The target is shikimate kinase from Actinomycetes, with the sequence: MPDARPPAPVLVLLGPAATGKSTLGALVAQRLGVPFVDLDAVADRYYPEVGWSVERLVERVGVVGRVAAEREWEPARAHATERAVAEHPGSVLALGAGHASYTDPAQLARVRAALASVPHVVLVLPSTDREHALGVLRARSLAAKGTDWRPAGHDFLAEWFDDPGTRSLAHRTLVTGTEDPAASARRLAAALG

The starting nanobody, numbered sequentially along its chain, is: QVQLQESGGGLVQPGGSLRLSCAASGSLSAGSLLGWYRQAPGKQREQVATISYDGRANYADSVKGRFTISRDNAKNTVYLQMNSLKPEDTAVYYCNALNIETKSGLLDSWGQGTQVTVSS

Predicted starting complex, target first:
């Protein structure tokens, strides 16, 4: 028998920080009876495979500043994404914002290739209106994590929201609006068929 | 979450000295980076000095040899000793903690800022 698709997550969620990807992903996984994986929670096992770590990133921030350091380790983020897709077949996998957003087109191409076997790649946004969406995400980030994602004047939320590379990875967009997470999970699960 | 409180700012003459302090409340990881940033009117916030958990310091070129950053991990406190102050050092100085969170990676926290004014 020819293999079906290579083993892969059944759903990958991507988008900026604070879109609710983890809550939504966990609820969808529960409805489908499959595991949920949050890449932000497990990526630390993958970064050392290519000589990186969050600790090394912090050291680089001290030397070159936050934005430059984030650019330096893009290959490690792409690697972590490749590894997470390969290790978690049959799951719902939520990517961190930086796992789907790259300034280096070679790294975006790696992630696109890794996601090619995933039947559903979904971008999660609170709104398609940029100013409204950024306002919601910033308020949530401040409330939950104490950050507005603008270290040293660079706006990472805007970078993630605006990134055409991230948008090009998604098969569809789920706009959550003011929906409860359970309602969004029901809509998404139904759309997966 | 980490909350930061700066102190030690003020008015000083050119050539003078000030020592800024910043106390962090909440948990700082062993991999955290503490730092001082400044913002003059109409300018972008800029990195002045950073110090790693194990004491490795980095400085902006404009302050090397005049400023010294240090941290006391037992007190969760970072200091900036500013010597040979110049009018161009006038700015609001912000404390920053870049902390490694166990499940999500890297998060910044910022203080409210303390004014440093170098003027005759």
């Amino acid at each position: 028998m020819p293999d079906a698709r290579p083993p892969a997550p059944v759903l990958v969620l991507l988008g900026p920080a604070a879109t609710g990807k983890s809550t939504l992903g966990a609820l969808v996984a529960q409805r489908l009876g499959v595991p949920f994986v949050d890449l932000d929670a497990v990526a630390d096992r993958y970064y050392p495979e290519v000589g990186w770590s969050v600790e090394r990133l912090v050291e680089r921030v001290g030397v070159v500043g936050r934005v430059a350091a984030e650019r330096e380790w893009e290959p490690a983020r792409a690697h972590a994404t490749e590894r997470a897709v390969a290790e978690h077949p049959g799951s719902v996998l939520a990517l961190g914002a930086g796992h789907a957003s790259y300034t280096d087109p070679a790294q975006l191409a790696r992630v696109r290739a890794a996601l090619a076997s995933v039947p559903h790649v979904v971008l999660v946004l609170p709104s398609t209106d940029r100013e409204h969406a950024l306002g919601v995400l910033r308020a949530r980030s401040l409330a939950a994590k104490g950050t507005d994602w603008r270290p040293a004047g660079h706006d990472f939320l805007a970078e993630w929201f605006d990134d055409p590379g991230t948008r090009s990875l998604a098969h569809r967009t789920l706009v959550t609006g003011t929906e409860d997470p359970a309602a969004s999970a029901r809509r998404l699960a139904a759309a997966l068929g | 979450q980490v909350q930061l409180q700066e102190s030690g700012g003020g008015l000083v003459q050119p050539g003078g000295s000030l020592r800024l302090s910043c106390a962090a409340s909440g948990s700082l990881s062993a991999g955290s980076l503490l730092g001082w940033y400044r913002q003059a009117p109409g300018k972008q916030r800029e990195q002045v000095a950073t110090i790693s958990y194990d004491g490795r310091a980095n400085y902006a070129d404009s302050v090397k040899g005049r400023f010294t950053i240090s941290r006391d991990n037992a007190k969760n406190t970072v200091y900036l000793q500013m010597n040979s102050l110049k009018p161009e050092d006038t700015a609001v100085y912000y404390c920053n903690a870049l902390n490694i969170e166990t499940k999500s990676g890297l998060l910044d926290s910022w203080g409210q800022g303390t004014q440093v004014t170098v003027s005759s």

Every structure and effect described here is computed rather than measured.

## Mutant 1: L33R

With L33R, the predicted affinity for the target falls steeply. The binder's L33, in CDR1, rests against V58, V61 and G62 on a target helix, whereas the arginine mutant cannot be placed reliably. A long, charged side chain probably suits this nonpolar patch poorly. The starting design remains the running best.

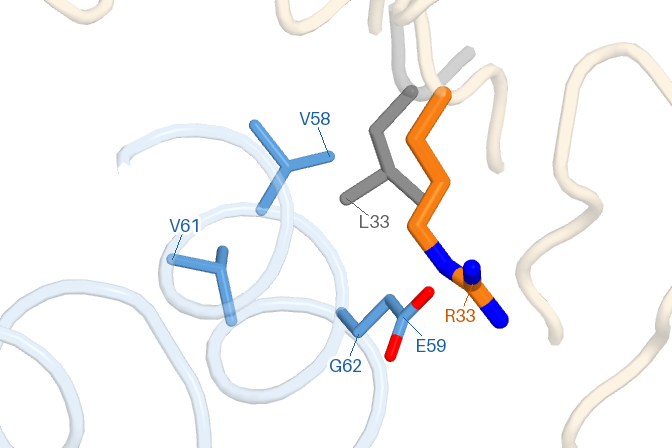
L33R is shown beside target V58, E59, V61 and G62, with the old side chain gray, the new one orange and target residues blue. Each close-up shows one of several predicted models, with close polar atoms joined by dashes; a bond that most other predictions lack is treated as absent in the text.

## Mutant 2: L98M and L107G

Incorporating L98M and L107G, both in CDR3, is expected to reduce affinity. Methionine keeps the leucine's contact with target V61 but trades V58 for R66. Glycine has no side chain to replace the one that lay against target K145, and binder N58 also loses target V63. Either change could be responsible, and neither is kept.

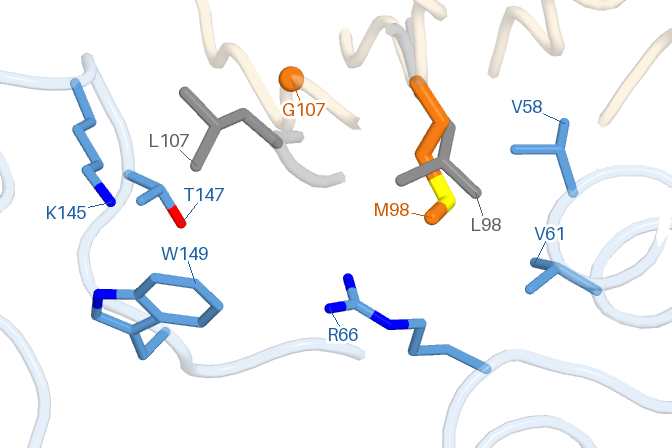
L98M and L107G are shown with target V58, V61, R66, K145, T147 and W149.

## Mutant 3: N58H and S104R

For N58H with S104R, the computed verdict is a gain. In CDR2, histidine preserves the asparagine's contacts with target G62 and V63 and adds a hydrogen bond to the V63 backbone. In CDR3, serine only grazed target K145, while the longer arginine hydrogen-bonds to the backbone of A144 and K145. The new bonds plausibly outweigh a lost contact between binder Q1 and target K145, though the credit cannot be divided. This mutant becomes the running best.

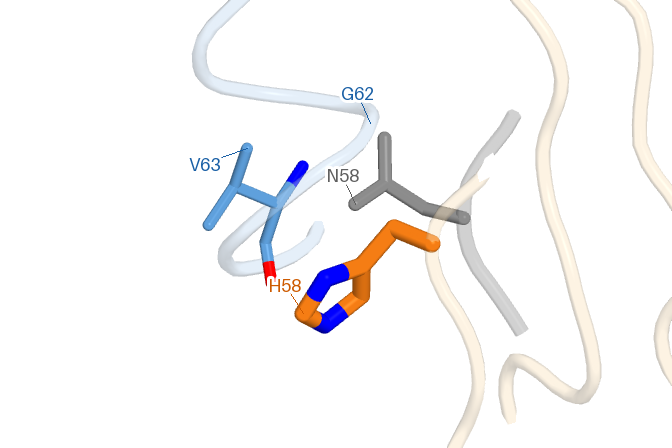
N58H is shown next to target G62 and V63.

## Mutant 4: G31F, T50S and L106F

Together, G31F, T50S and L106F make the modelled binder far less sticky toward the target. F31 gives up the glycine's faint contact with target V58, while S50 retains the threonine's contact and backbone hydrogen bond with target G62. F106 still meets target L57 and V58 and adds R66, but binder I100 loses target E55. The rings may be too bulky, although these modest differences hardly explain so large a loss. All three changes are dropped.

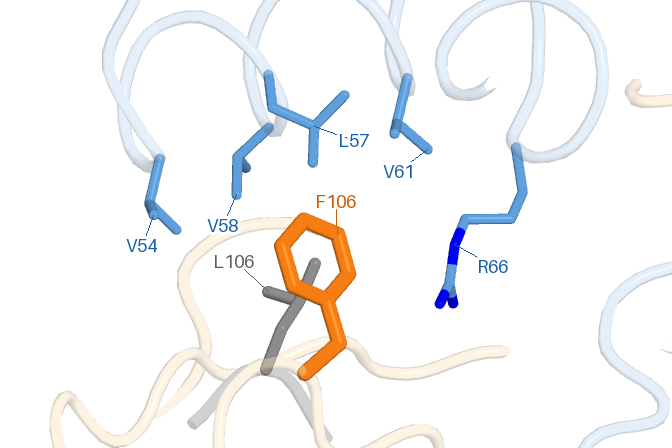
L106F is shown among target V54, L57, V58, V61 and R66.

## Mutant 5: L33Y, R104D and L107M

Should L33Y, R104D and L107M be adopted, the target is predicted to be held much more weakly. No dependable arrangement of the complex emerges. Tyrosine may crowd the target patch that L33 occupied, aspartate cannot donate the arginine's hydrogen bonds to target A144 and K145, and methionine replaces a leucine that touched K145. Their effects cannot be separated, and the running best stands.

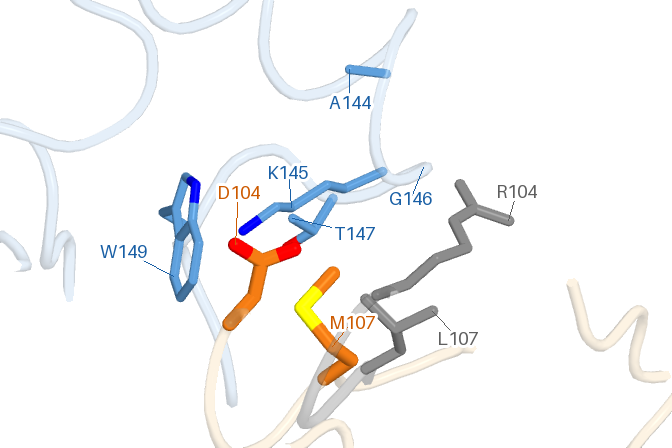
R104D and L107M, laid onto the earlier design's pose, are shown with target A144, K145, G146, T147 and W149.

## Mutant 6: G105H

The model indicates that G105H strengthens the interface. The CDR3 glycine had no lasting partner, whereas histidine hydrogen-bonds to target D40 and K145 and lies against D40 and W149. Its polar ring appears well matched to this mix of charged and aromatic neighbours. Binder E101 also gains a salt bridge with target K145, and binder R104 one with target D44, although binder H58 loses its backbone hydrogen bond. G105H joins the running best.

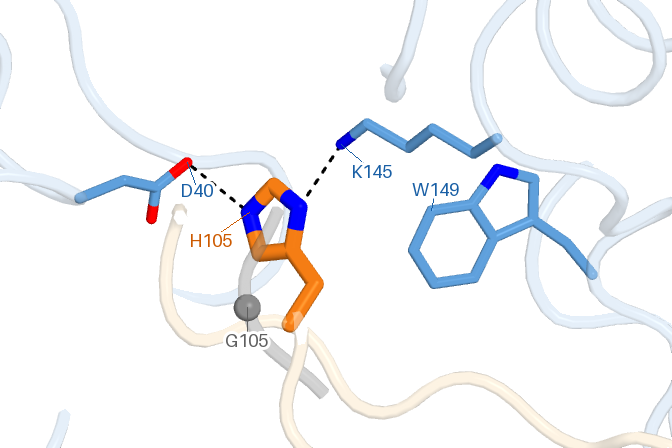
G105H is shown with target D40, K145 and W149.

## Mutant 7: L33F and L98F

With L33F and L98F, computed affinity drops sharply. Both leucines touched target V61, and L33 also touched G62, but the double mutant finds no convincing position on the target. Since phenylalanine is also nonpolar, size or shape is the likelier problem at one or both sites. The leucines stay.

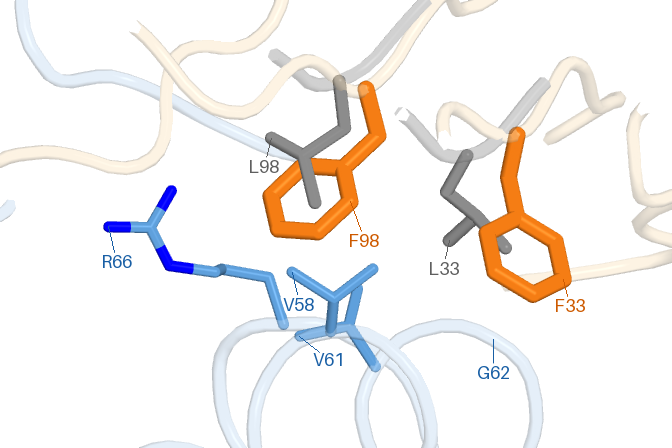
L98F and L33F are shown with target V58, V61, G62 and R66.

## Mutant 8: L33E

Introducing L33E is predicted to lower affinity greatly. Glutamate touches target V58 and hydrogen-bonds to the G62 backbone, but the leucine's snug contacts with V61 and G62 disappear. Binder E101 gains contact with target K145, while binder H105 and W110 lose target W149 and A152, respectively. Both charges have now fared badly at position 33, suggesting that it needs a nonpolar side chain. The change is discarded.

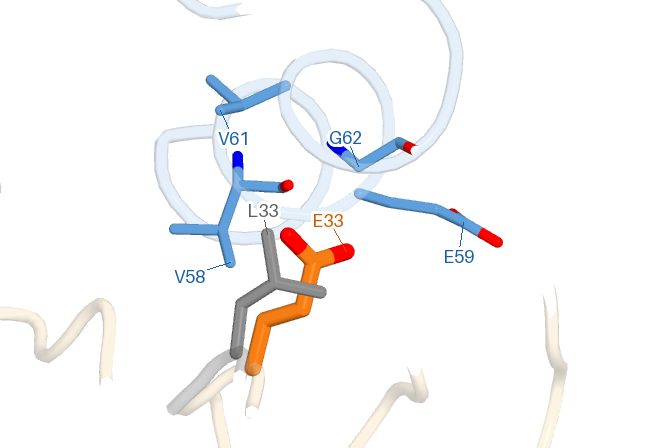
L33E is shown beside target V58, E59, V61 and G62.

## Mutant 9: L33R, T50A and R56Y

The prediction for L33R, T50A and R56Y is a heavy loss. The binder docks differently, with R33 forming salt bridges to target D44 and E55, A50 skimming E55, and Y56 meeting D44 and R45. These contacts apparently cannot replace those of L33 with target V61 and G62, the hydrogen bond from T50 to G62, and the salt bridge from R56 to E59. The running best is unchanged.

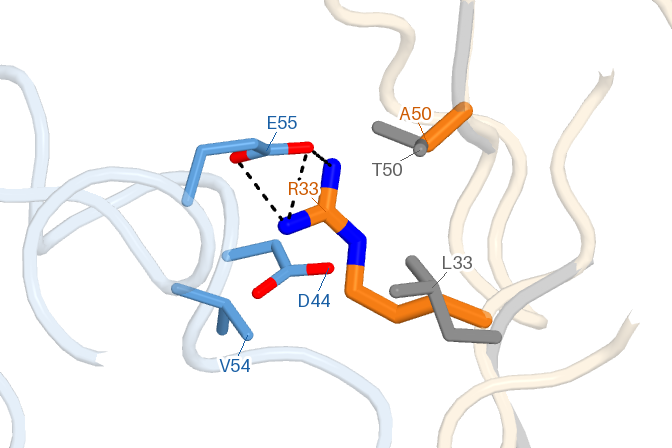
L33R and T50A are shown with target D44, V54 and E55, with the old binder laid onto the new pose.

## Mutant 10: R56K, E101L and D108L

R56K, E101L and D108L leave the binder less sticky in the model. Each removes a salt bridge, to target E59, K145 and R66, respectively. K56, though still positive, finds no regular partner, nor does L101, while L108 settles against target P151. Binder H105 and W110 again lose target W149 and A152. The missing charge pairs are a plausible cause, and none of the changes is retained.

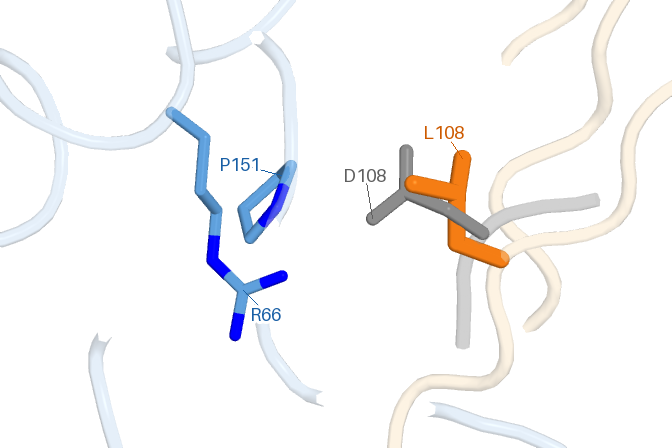
D108L is shown with target R66 and P151.

## Mutant 11: L33Y, L98Y and K103R

If L33Y, L98Y and K103R are adopted, a far weaker hold on the target is expected. The mutant has no trustworthy docking position. As with the phenylalanines, two rings probably fit poorly where leucines met target V61. Little can be inferred about K103R, which replaces a lysine that only brushed target D40. The set is dropped.

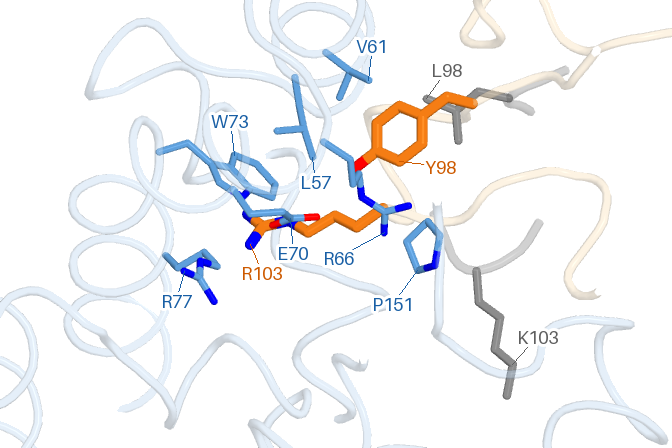
K103R and L98Y, laid onto the earlier design's pose, are shown with target L57, V61, R66, E70, W73, R77 and P151.

## Mutant 12: E101D, K103R and D108H

According to the model, E101D, K103R and D108H make the interface stronger. D101 preserves the salt bridge to target K145. R103 exchanges the lysine's marginal contact for a hydrogen bond to target S22 and a salt bridge to D38. H108 replaces the salt bridge to target R66 with a hydrogen bond and also rests against P151, while binder W110 loses target A152. The broader reach of CDR3 may explain the gain, but no change is tested alone. All three enter the running best.

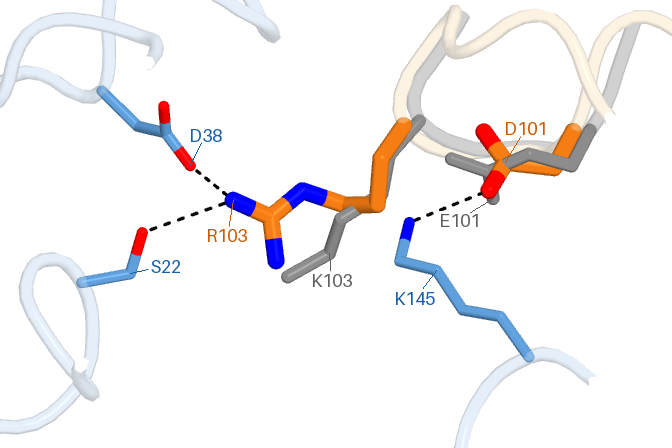
K103R and E101D are shown with target S22, D38 and K145.

## Mutant 13: A57T

With A57T, predicted affinity stays about where it was. Neither alanine nor threonine at this CDR2 position engages the target consistently, so the added hydroxyl presumably has nothing to bond with there. The running best keeps A57.

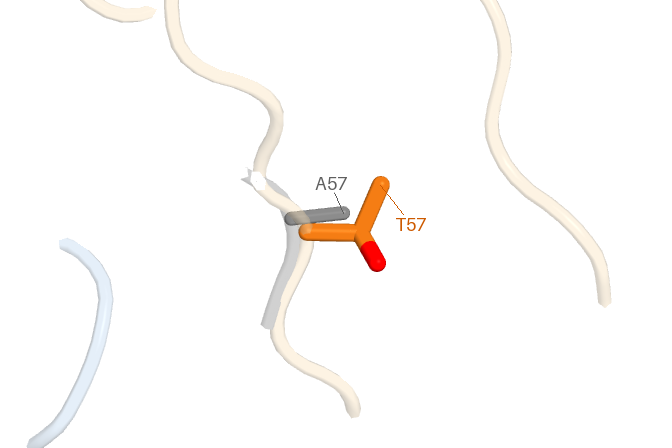
A57T is shown with no target residue close enough to draw.

## Mutant 14: I100V

Incorporating I100V is not expected to alter affinity appreciably. Isoleucine spans target V54, E55 and V58, whereas the shorter valine reaches only V54. New contacts from binder L107 to target W149 and binder H108 to target R66 may compensate. I100 is retained.

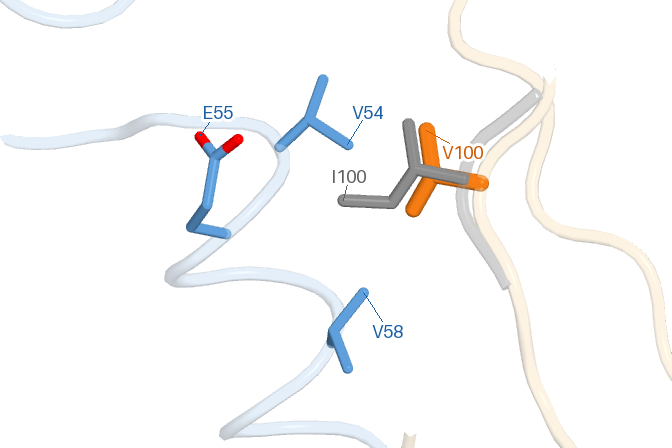
I100V is shown against target V54, E55 and V58.

## Mutant 15: S32K

For S32K, the computed verdict is neutral. The CDR1 serine makes no persistent contact, and lysine merely skims target V58, which offers no partner for its charge. The change is not carried forward.

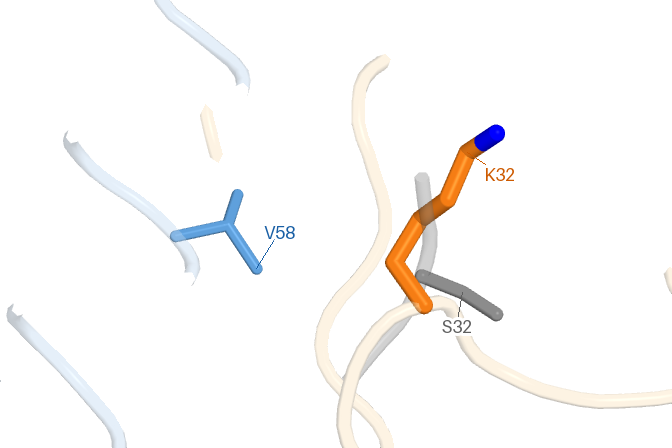
S32K is shown near target V58.

## Mutant 16: S32K and T102P

Pairing S32K with T102P renders the modelled binder about as sticky as before. Neither position holds on to the target, before or after, and CDR3 seems to tolerate the more rigid proline. The running best stands.

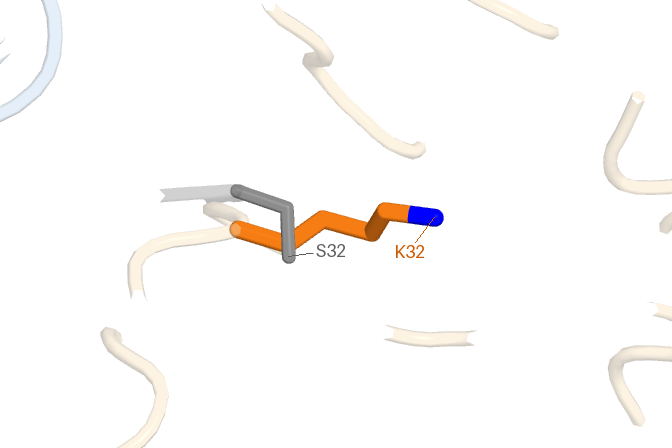
S32K is shown with no target residue near enough to draw.

## Mutant 17: H108R

Should H108R be adopted, the predicted grip on the target weakens greatly. Arginine keeps neither the histidine's hydrogen bond to target R66 nor its contact with P151, and the binder shifts. Binder L33 slides from target V61 and G62 to E59, and framework residue Q47 loses its hydrogen bond to the V61 backbone. New contacts from binder I100 to target L57 and binder R104 to target R66 do not make up for this. Repulsion from R66 is a likely cause, since aspartate and histidine both pair with it. H108 stays.

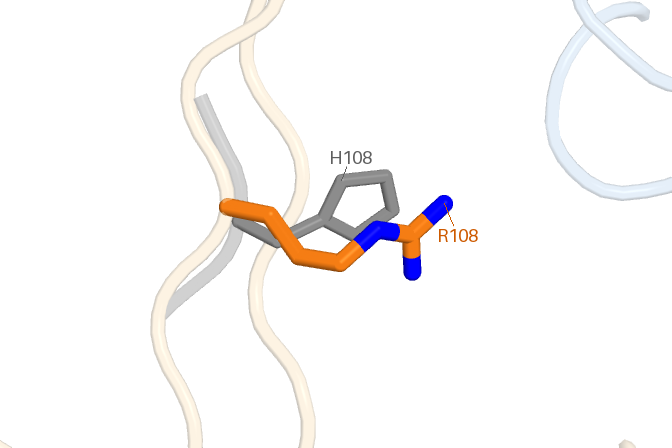
H108R is shown with the old binder laid onto the new pose and no target residue close enough to draw.

## Mutant 18: G31S, I100V and R103K

The model suggests that G31S, I100V and R103K leave the interface about as strong as it was. S31 lightly touches target E55 as well as the V58 that glycine grazed. V100 again keeps only target V54, while binder L107 gains target W149. K103 reproduces the arginine's bonds to target S22 and D38, so either positive residue seems adequate in this setting. These changes are not kept.

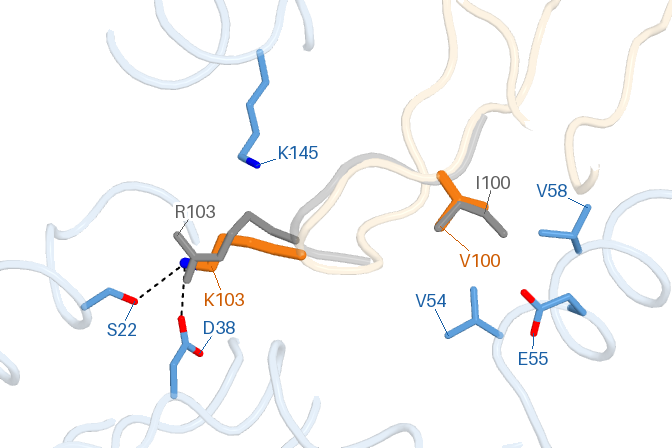
R103K and I100V are shown with target S22, D38, V54, E55, V58 and K145.

## What the target wants from a binder

The best design overall is mutant 12, which carries N58H, E101D, K103R, S104R, G105H and D108H and is predicted, with a confidently modelled interface, to bind far better than the starting nanobody. Its sequence is: QVQLQESGGGLVQPGGSLRLSCAASGSLSAGSLLGWYRQAPGKQREQVATISYDGRAHYADSVKGRFTISRDNAKNTVYLQMNSLKPEDTAVYYCNALNIDTRRHLLHSWGQGTQVTVSS

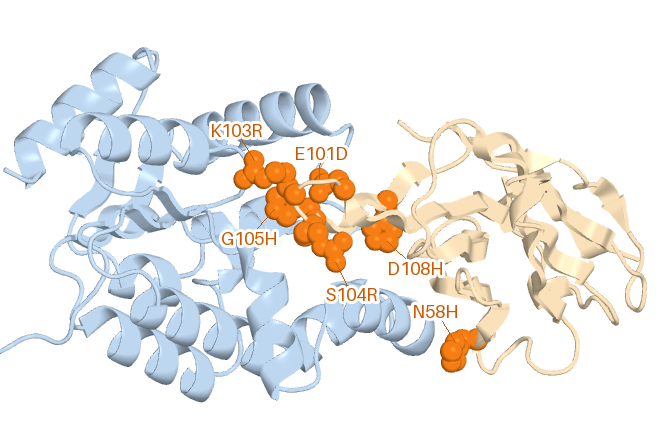
The final complex is shown with the target pale blue, the binder pale orange and the side chains that differ from the start as orange spheres.

The predictions favor aliphatic side chains against the target helix bearing V54, L57, V58 and V61: leucine at binder positions 33, 98 and 106, and isoleucine or valine at 100. At the end of that helix, binder Q47 and T50 hydrogen-bond to the target backbone, H58 covers target G62 and V63, and R56 pairs with target E59.

In the rest of CDR3, they favor complementary polar groups. Binder position 101 suits an acid facing target K145, position 103 a positive residue facing target D38, and position 104 an arginine facing target D44 and E55. Histidine at 105, the only change to give a gain when tested alone, links target D40, K145 and W149. Binder L107 lies against target K145 and T147, and histidine at 108 meets target R66 and P151.

The clearest things to avoid are a charge at binder position 33 and arginine at 108. Aromatic rings at 33, 98 or 106 and the removal of several salt bridges also look unfavorable, though that evidence comes only from combined changes. Binder positions 32, 57 and 102 tolerate the substitutions tried but show no predicted benefit from them.